The target is a Ner winged helix-turn-helix DNA-binding domain-containing protein from Neisseriaceae.

Target sequence: MHPEMIKARLRMAGYTLADVARMTNVDASAVRLALRKPSLSGEKAIATVMQKPLHELFPERWTKDGQRIRPRYRHLYEEAA

Starting antibody Fv, numbered sequentially along each chain: VH: QVQLQESGPGLVKPSETLSLTCTVSGFSDSDSEYHWVRQAPGKGLEWLGVIDDDGDALYNTPFTSRLTISVDTSKNQFSLKLSSVTAADTAVYYCARESDRLDYHWGQGTLVTVSS VL: EIVLTQSPDFQSVTPKEKVTITCRASQSVHSALHWYQQKPDQSPKLLIKHASKLVSGIPSRFSGSGSGTDFTLTINSLEAEDAATYYCQQWFAVLETFGQGTKLEIK

Predicted complex (target, then binder):
Amino acid sequence: MHPEMIKARLRMAGYTLADVARMTNVDASAVRLALRKPSLSGEKAIATVMQKPLHELFPERWTKDGQRIRPRYRHLYEEAA
Amino acid sequence: QVQLQESGPGLVKPSETLSLTCTVSGFSDSDSEYHWVRQAPGKGLEWLGVIDDDGDALYNTPFTSRLTISVDTSKNQFSLKLSSVTAADTAVYYCARESDRLDYHWGQGTLVTVSS
Amino acid sequence: EIVLTQSPDFQSVTPKEKVTITCRASQSVHSALHWYQQKPDQSPKLLIKHASKLVSGIPSRFSGSGSGTDFTLTINSLEAEDAATYYCQQWFAVLETFGQGTKLEIK
């Protein structure tokens, strides 16, 4: 999902990124970072609040089978999808 | 063959800090997530937290003020520090490694007793 | 916190029978659920990942099904070595949780 769509959906539900951080006890900086770069804690915080699977929110970072894709190892995962 | 081994003191006094290290051997070059899980005698499994190779950690809510998980990838080690322990923290402590292929390996567990 | 409630807590079973264990989540975890087996004095062993994917090396008599809030572990023809405690675990939320466990014993 595009980062702006994630922000828009959170806003429509009444949540700021600061609210996401508070609700999940994750650093607000990690939540903000997750919209731009891989961040385990930030990504899980957003997914928890939005009640969406990680691969739907961050399809370039998570496989449908729940495996985390790192940018450094992305070529190892492209054939498995 | 990936193997995990917990190490640390088996007896800790109340109010002190419980400190454990997990050493991983047979490790491949793939990125991993490292978990700590504990089990009080006769009870179920309790997830404590996770850390990845970048040091990004998540902690279970009751432990956020007392628990620190750290990783040292140069030594293939990750560790747990739990401060201000009580008898309620007596448990078998397991370390576990989740690799990028969803391969899970658990240590054999180490009993830590908190006793006055 | 997502609570996982397993059923039953305990079951005495006869070899060759089909055994089912359920795990119910307090809110949807989608398919982010694992099943573990733990024998006495041993560490947990992963059986089923992502609700339904059998782990390599696990006997095919084990299977997992379900999504959302309702999950089932099935042992199609029980073997004596399957006597153990079984746990479900969710990893959808920031806080990962385990079910309370289901103990299987052999009659």
């Amino acid at each position: 999902m595009h980062p702006e769509m994630i922000k828009a959906r959170l806003r429509m539900a009444g949540y700021t990124l600061a609210d996401v951080a508070r609700m999940t006890n994750v650093d607000a900086s990690a939540v903000r970072l997750a919209l731009r770069k891989p961040s385990l804690s930030g990504e899980k915080a957003i997914a928890t609040v939005m009640q969406k699977p990680l691969h739907e929110l961050f399809p370039e970072r998570w496989t449908k089978d729940g495996q985390r894709i790192r940018p450094r190892y992305r070529h190892l995962y492209e054939e498995a999808a | 063959q990936v193997q995990l081994q917990e190490s640390g003191p088996g007896l800790v006094k109340p109010s002190e800090t419980l400190s454990l290290t997990c050493t991983v051997s047979g490790f491949s070059d793939s990125d991993s997530e490292y978990h700590w899980v504990r089990q009080a005698p006769g009870k179920g499994l309790e997830w404590l937290g996770v850390i990845d190779d970048d040091g990004d950690a998540l902690y279970n809510t009751p432990f956020t003020s007392r628990l620190t998980i750290s990783v040292d990838t140069s030594k293939n080690q990750f560790s747990l520090k739990l401060s201000s322990v009580t008898a309620a923290d007596t448990a078998v402590y397991y370390c576990a490694r989740e690799s990028d292929r969803l391969d899970y390996h658990w240590g054999q567990g180490t009993l830590v007793t908190v006793s006055s | 916190e997502i609570v996982l409630t397993q059923s039953p807590d305990f079951q005495s079973v006869t070899p060759k029978e089909k055994v089912t264990i359920t795990c119910r989540a307090s809110q949807s975890v989608h398919s982010a659920l694992h099943w573990y087996q733990q024998k006495p004095d041993q560490s947990p062993k992963l059986l089923i990942k992502h609700a339904s994917k059998l782990v390599s090396g696990i006997p095919s008599r084990f299977s997992g099904s379900g999504s959302g809030t309702d999950f089932t572990l099935t042992i199609n023809s029980l073997e004596a070595e399957d006597a153990a405690t079984y746990y479900c675990q969710q990893w959808f939320a920031v806080l990962e949780t385990f079910g309370q466990g289901t103990k299987l014993e052999i009659k």

All structures and binding effects here are computed estimates that only experiments could confirm.

The first round tries heavy Arg101Lys, in CDR-H3, where the arginine just grazes target Gln67 and Leu76. The variant is predicted to bind more weakly than the starting design, which remains the incumbent. No reliable pose emerges, but positive charge alone apparently cannot replace arginine.

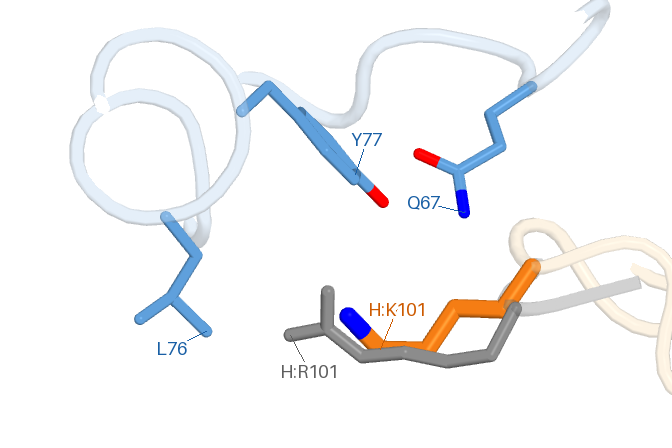
Heavy Arg101Lys near target Gln67, Leu76 and Tyr77, with the old side chain gray, the new one orange and target residues blue. Dashes in these pictures mark polar contacts in a single prediction; the text follows the consensus of the predictions, so the two can differ.

Heavy Asp52Ile changes a CDR-H2 residue that forms a salt bridge with target Arg68. The modelled interaction gets much weaker. The new geometry is uncertain, though a hydrocarbon side chain probably leaves that arginine short of a partner.

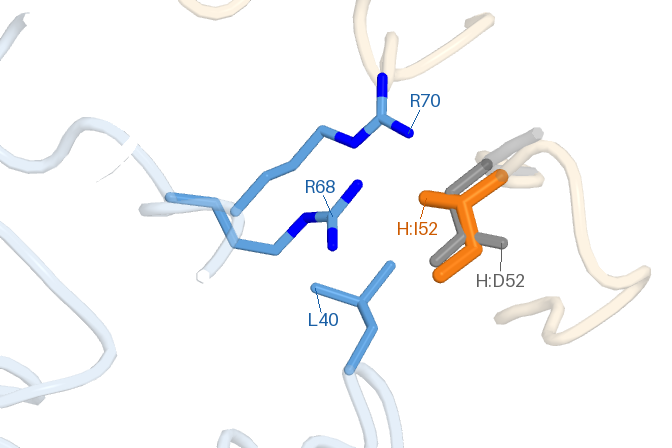
Heavy Asp52Ile with target Leu40, Arg68 and Arg70.

In CDR-L2, light Lys53Glu reverses the charge of a lysine paired with target Asp65. This is expected to be a far weaker binder. It cannot be placed confidently, but trading attraction for repulsion is the likely cost.

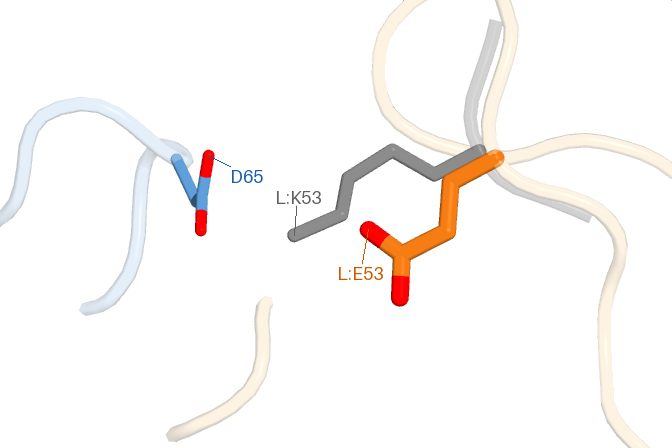
Light Lys53Glu, overlaid on the earlier pose, beside target Asp65.

Heavy Arg101Phe puts an aromatic ring where arginine skims target Gln67 and Leu76. It underperforms in silico. With no dependable structure and so little contact to lose, the preference for arginine over both lysine and phenylalanine goes unexplained.

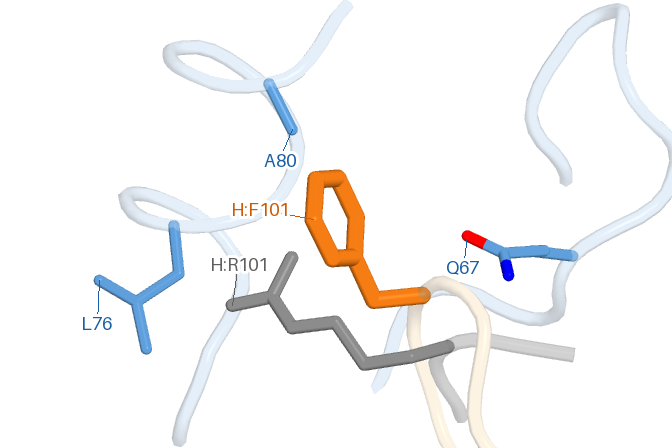
Heavy Arg101Phe with target Gln67, Leu76 and Ala80.

Round five pairs heavy Glu33Asp with heavy Asp54Ser. The CDR-H1 glutamate bridges to target Arg68 and Arg70, while the CDR-H2 aspartate has no consistent partner. Predicted binding weakens, and the pose is unresolved. Shorter reach or lost negative charge could each be responsible.

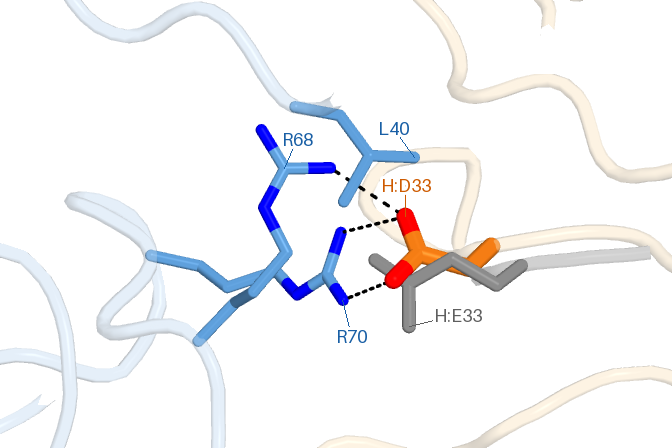
Heavy Glu33Asp with target Leu40, Arg68 and Arg70.

Next come heavy Asp100Glu and light Phe92Tyr together. The aspartate makes a backbone hydrogen bond with target Gln67 and rests against Tyr77; the phenylalanine, in CDR-L3, lies against target Thr48, Gln51 and Lys52. The pair underperforms badly in silico. Each mutation adds only one heavy atom, suggesting a snug fit somewhere, but there is no trustworthy pose to show where.

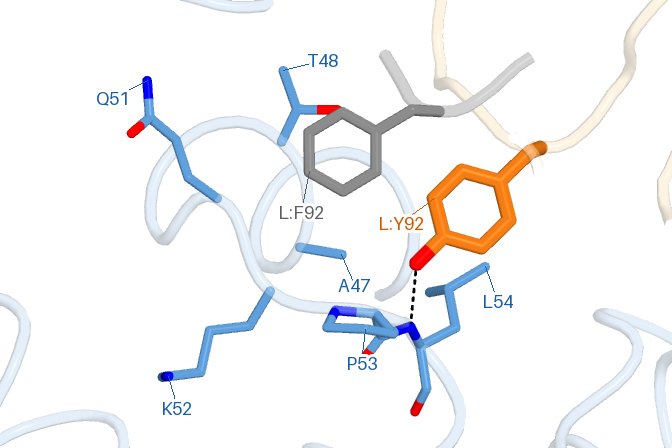
Light Phe92Tyr with target Thr48, Gln51, Lys52 and their neighbours.

Light Phe92Asn alone offers that same target patch a small polar amide. The modelled interaction gets weaker. Its contacts are uncertain, but losing the ring's broad packing surface is a plausible cause.

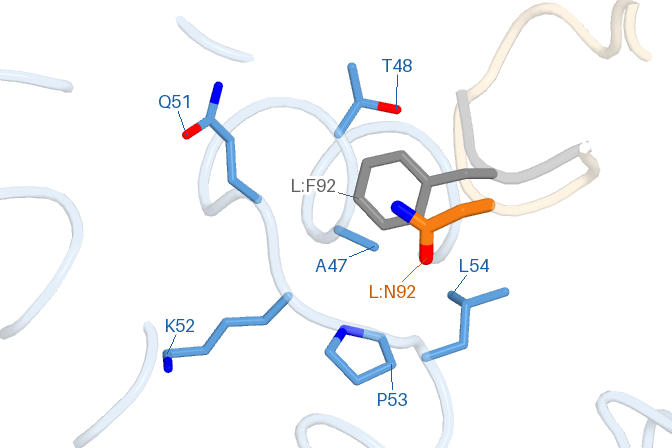
Light Phe92Asn near target Ala47, Thr48, Gln51 and Lys52.

Round eight combines heavy Leu102Tyr with light Ala32Tyr. The CDR-H3 leucine leans on target Gln67, while the CDR-L1 alanine makes no lasting contact. This design is predicted to bind much more tightly and becomes the incumbent, carrying both mutations forward.

Light Tyr32 now sits against target Pro53 and Leu54 and hydrogen-bonds to the Leu54 backbone, apparently filling space that alanine cannot reach. Heavy Tyr102 has no stable contact in this model. Elsewhere, heavy Asp52 gains a salt bridge to target Arg70 and heavy Asp53 gains bridges to target Arg70 and Arg72, while heavy Asp31 loses its packing against Arg70. The contacts point toward light Tyr32, but this round cannot separate the two mutations.

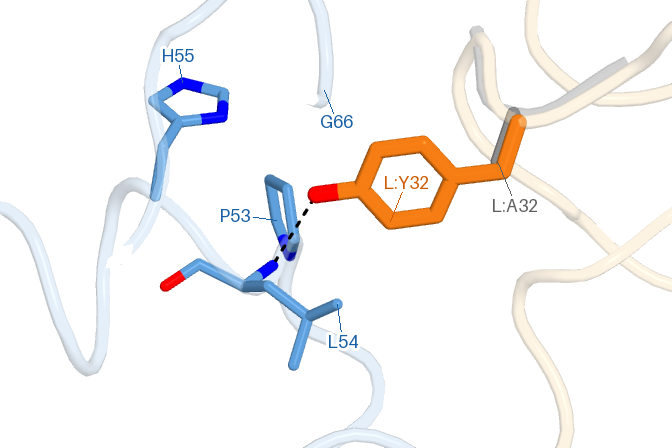
Light Ala32Tyr with target Pro53, Leu54, His55 and Gly66.

Heavy Asp52Trp and heavy Asp54Trp are then tried together. In the incumbent, the first aspartate pairs with target Arg68 and Arg70, and the second with Arg70 and Arg72. The result is expected to be a much weaker binder, with no well-defined pose. Two bulky, neutral rings probably sacrifice those salt bridges and may crowd the loop.

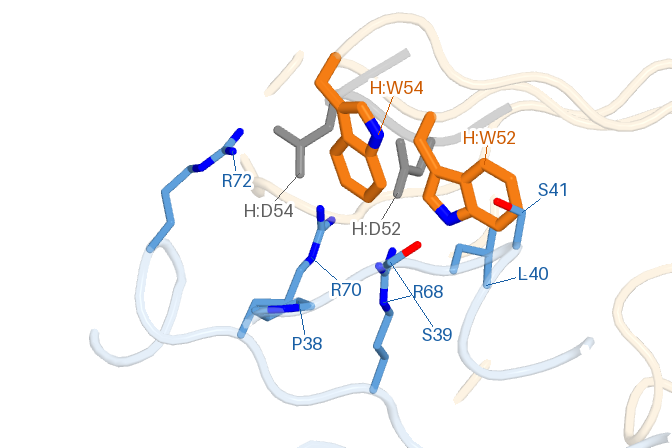
Heavy Asp52Trp and Asp54Trp, overlaid on the earlier pose, near target Arg68, Arg70 and Arg72.

Light Tyr32Leu replaces the ring that meets target Pro53 and Leu54. The modelled interaction gets far weaker, even with heavy Tyr102 still present. Although the structure is unsettled, this supports a real role for light Tyr32: leucine has neither its reach nor its hydroxyl.

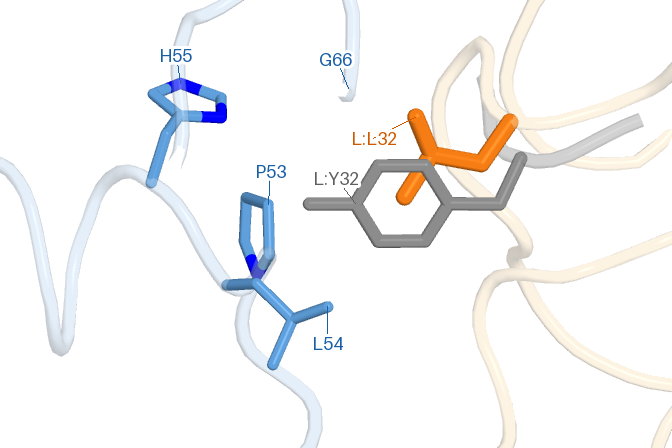
Light Tyr32Leu, overlaid on the earlier pose, with target Pro53, Leu54, His55 and Gly66.

Heavy Asp29Val alters a CDR-H1 residue that only brushes target Tyr73 and Leu76. It underperforms in silico. Valine finds no steady partner, and nearby salt bridges reshuffle: some form, but heavy Asp31 and Asp52 lose theirs to target Arg70. The effect may therefore be indirect, through loop shape or overall charge.

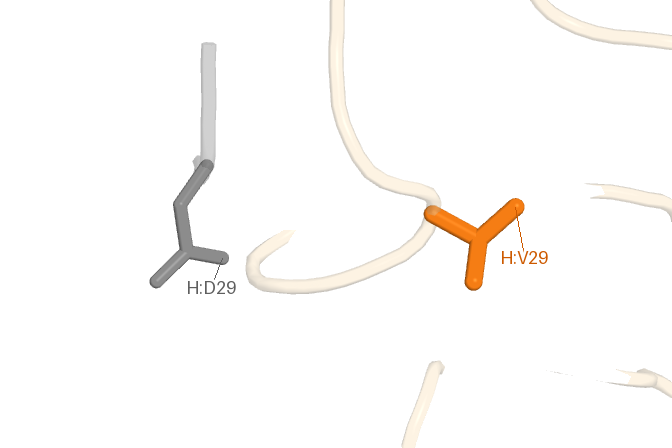
Heavy Asp29Val, with the old binder overlaid on the new pose and no target residue close enough to draw.

Light Phe92Glu introduces a charge where the ring contacts target Ala47, Thr48, Gln51 and Lys52. This variant is predicted to bind far more weakly. Glutamate only skims the patch, and light His30 loses its hydrogen bond to the target Gln51 backbone. Despite the nearby lysine, this surface seems to reward packing over charge.

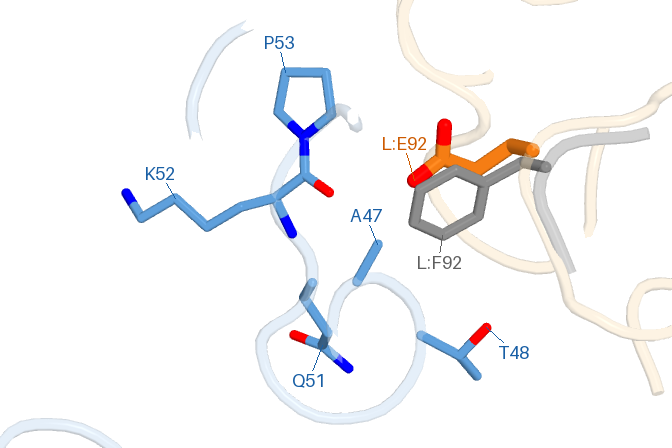
Light Phe92Glu with target Ala47, Thr48, Gln51, Lys52 and Pro53.

Round thirteen tests heavy Asp100Tyr, where the aspartate now rests only against target Gln67. It outperforms the incumbent in silico and takes its place. The tyrosine packs against target Gln67, Leu76 and Tyr77, with a backbone hydrogen bond to Gln67. Heavy Ser30 also picks up target Tyr73, and heavy Arg101 shifts from target Leu76 to Ala80, though heavy Asp56 loses packing with target Leu40. A large ring probably suits this partly hydrophobic surface better than a small acid does.

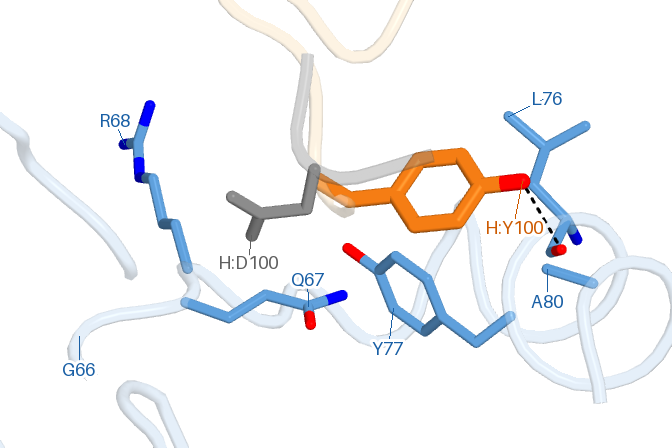
Heavy Asp100Tyr near target Gln67, Leu76, Tyr77 and Ala80.

Light Gln27Asn shortens a CDR-L1 side chain that lightly touches target Gln51. Predicted binding is essentially unchanged, so the incumbent stays. Asparagine makes the same glancing contact, consistent with a peripheral position.

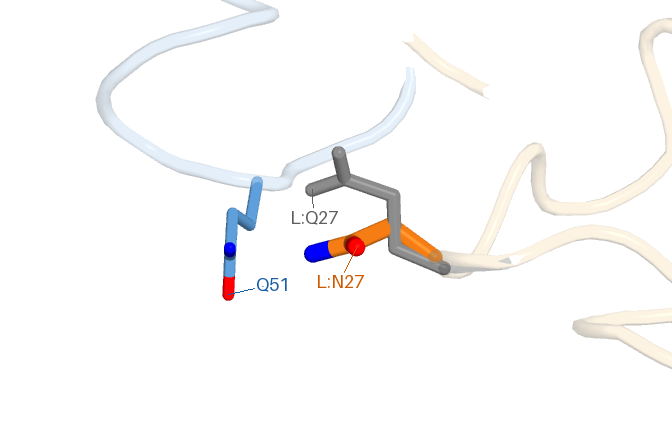
Light Gln27Asn beside target Gln51.

Heavy Asp54Tyr arrives with light Phe92Ser. The aspartate bridges to target Arg70 and Arg72, and the phenylalanine covers target Ala47, Thr48, Gln51 and Lys52. The combination is expected to be a weaker binder. The tyrosine holds no consistent contact and the serine merely grazes target Ala47, so either lost charge pairing or lost packing could explain it.

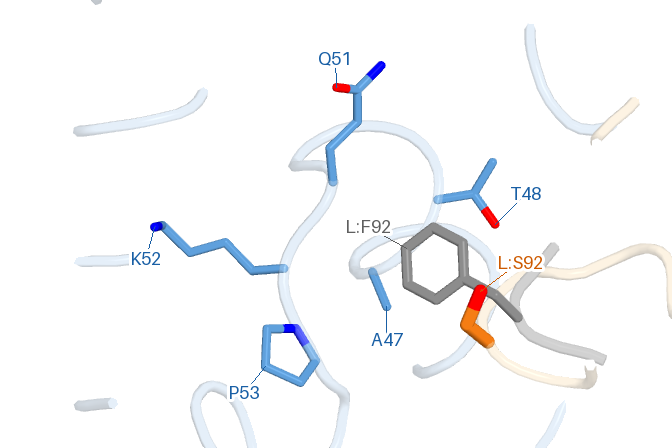
Light Phe92Ser with target Ala47, Thr48, Gln51, Lys52 and Pro53.

Heavy Asp53Tyr changes a CDR-H2 residue that pairs with target Arg70 and Arg72 and both touches and hydrogen-bonds to target Tyr73. The modelled interaction gets much weaker. The new ring keeps none of these contacts, and heavy Ser30 also lets go of target Tyr73. A compact acid appears far better suited to this cluster of arginines.

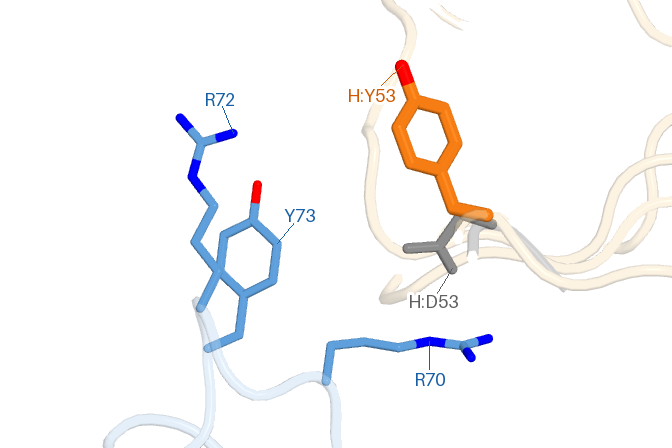
Heavy Asp53Tyr with target Arg70, Arg72 and Tyr73.

The best design overall carries heavy Asp100Tyr, heavy Leu102Tyr and light Ala32Tyr, and is predicted to bind far more tightly than the start. In its confidently modelled interface, heavy Tyr102 does engage, lying against target Asp65, Gly66 and Gln67 and hydrogen-bonding to their backbone.

Final sequence: VH: QVQLQESGPGLVKPSETLSLTCTVSGFSDSDSEYHWVRQAPGKGLEWLGVIDDDGDALYNTPFTSRLTISVDTSKNQFSLKLSSVTAADTAVYYCARESYRYDYHWGQGTLVTVSS VL: EIVLTQSPDFQSVTPKEKVTITCRASQSVHSYLHWYQQKPDQSPKLLIKHASKLVSGIPSRFSGSGSGTDFTLTINSLEAEDAATYYCQQWFAVLETFGQGTKLEIK

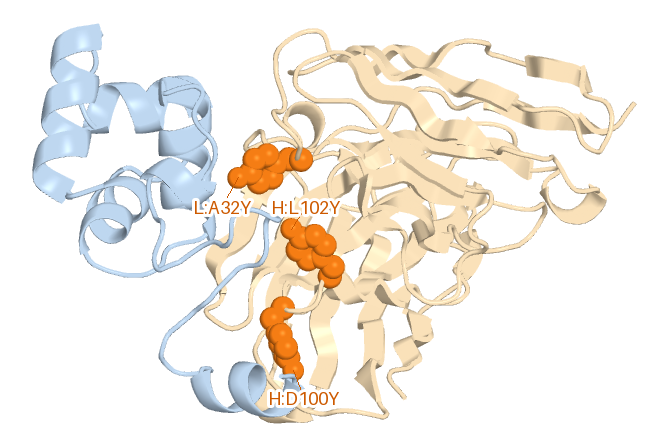
The whole final complex, with the target pale blue, the binder pale orange and the mutated side chains as orange spheres.

For this target, the predictions favor a binder that matches charges and adds aromatic packing around them. Acids at heavy 31, 33, 52, 53 and 54 face target Arg68, Arg70 and Arg72, with the clearest evidence for aspartate at 52 and 53, while light Lys53 complements target Asp65. The favored rings are light Tyr32 against target Pro53 and Leu54, light Phe92 around target Thr48, and heavy Tyr100 against target Leu76 and Tyr77. Heavy Tyr102 fits too, though its own contribution is never isolated.

The predictions argue against swapping the CDR-H2 acids for hydrophobic or aromatic residues, reversing the charge at light 53, or giving up the rings at light 32 and 92. They also favor keeping heavy Asp29 and Arg101, where sparse contacts do not make the residues easy to replace.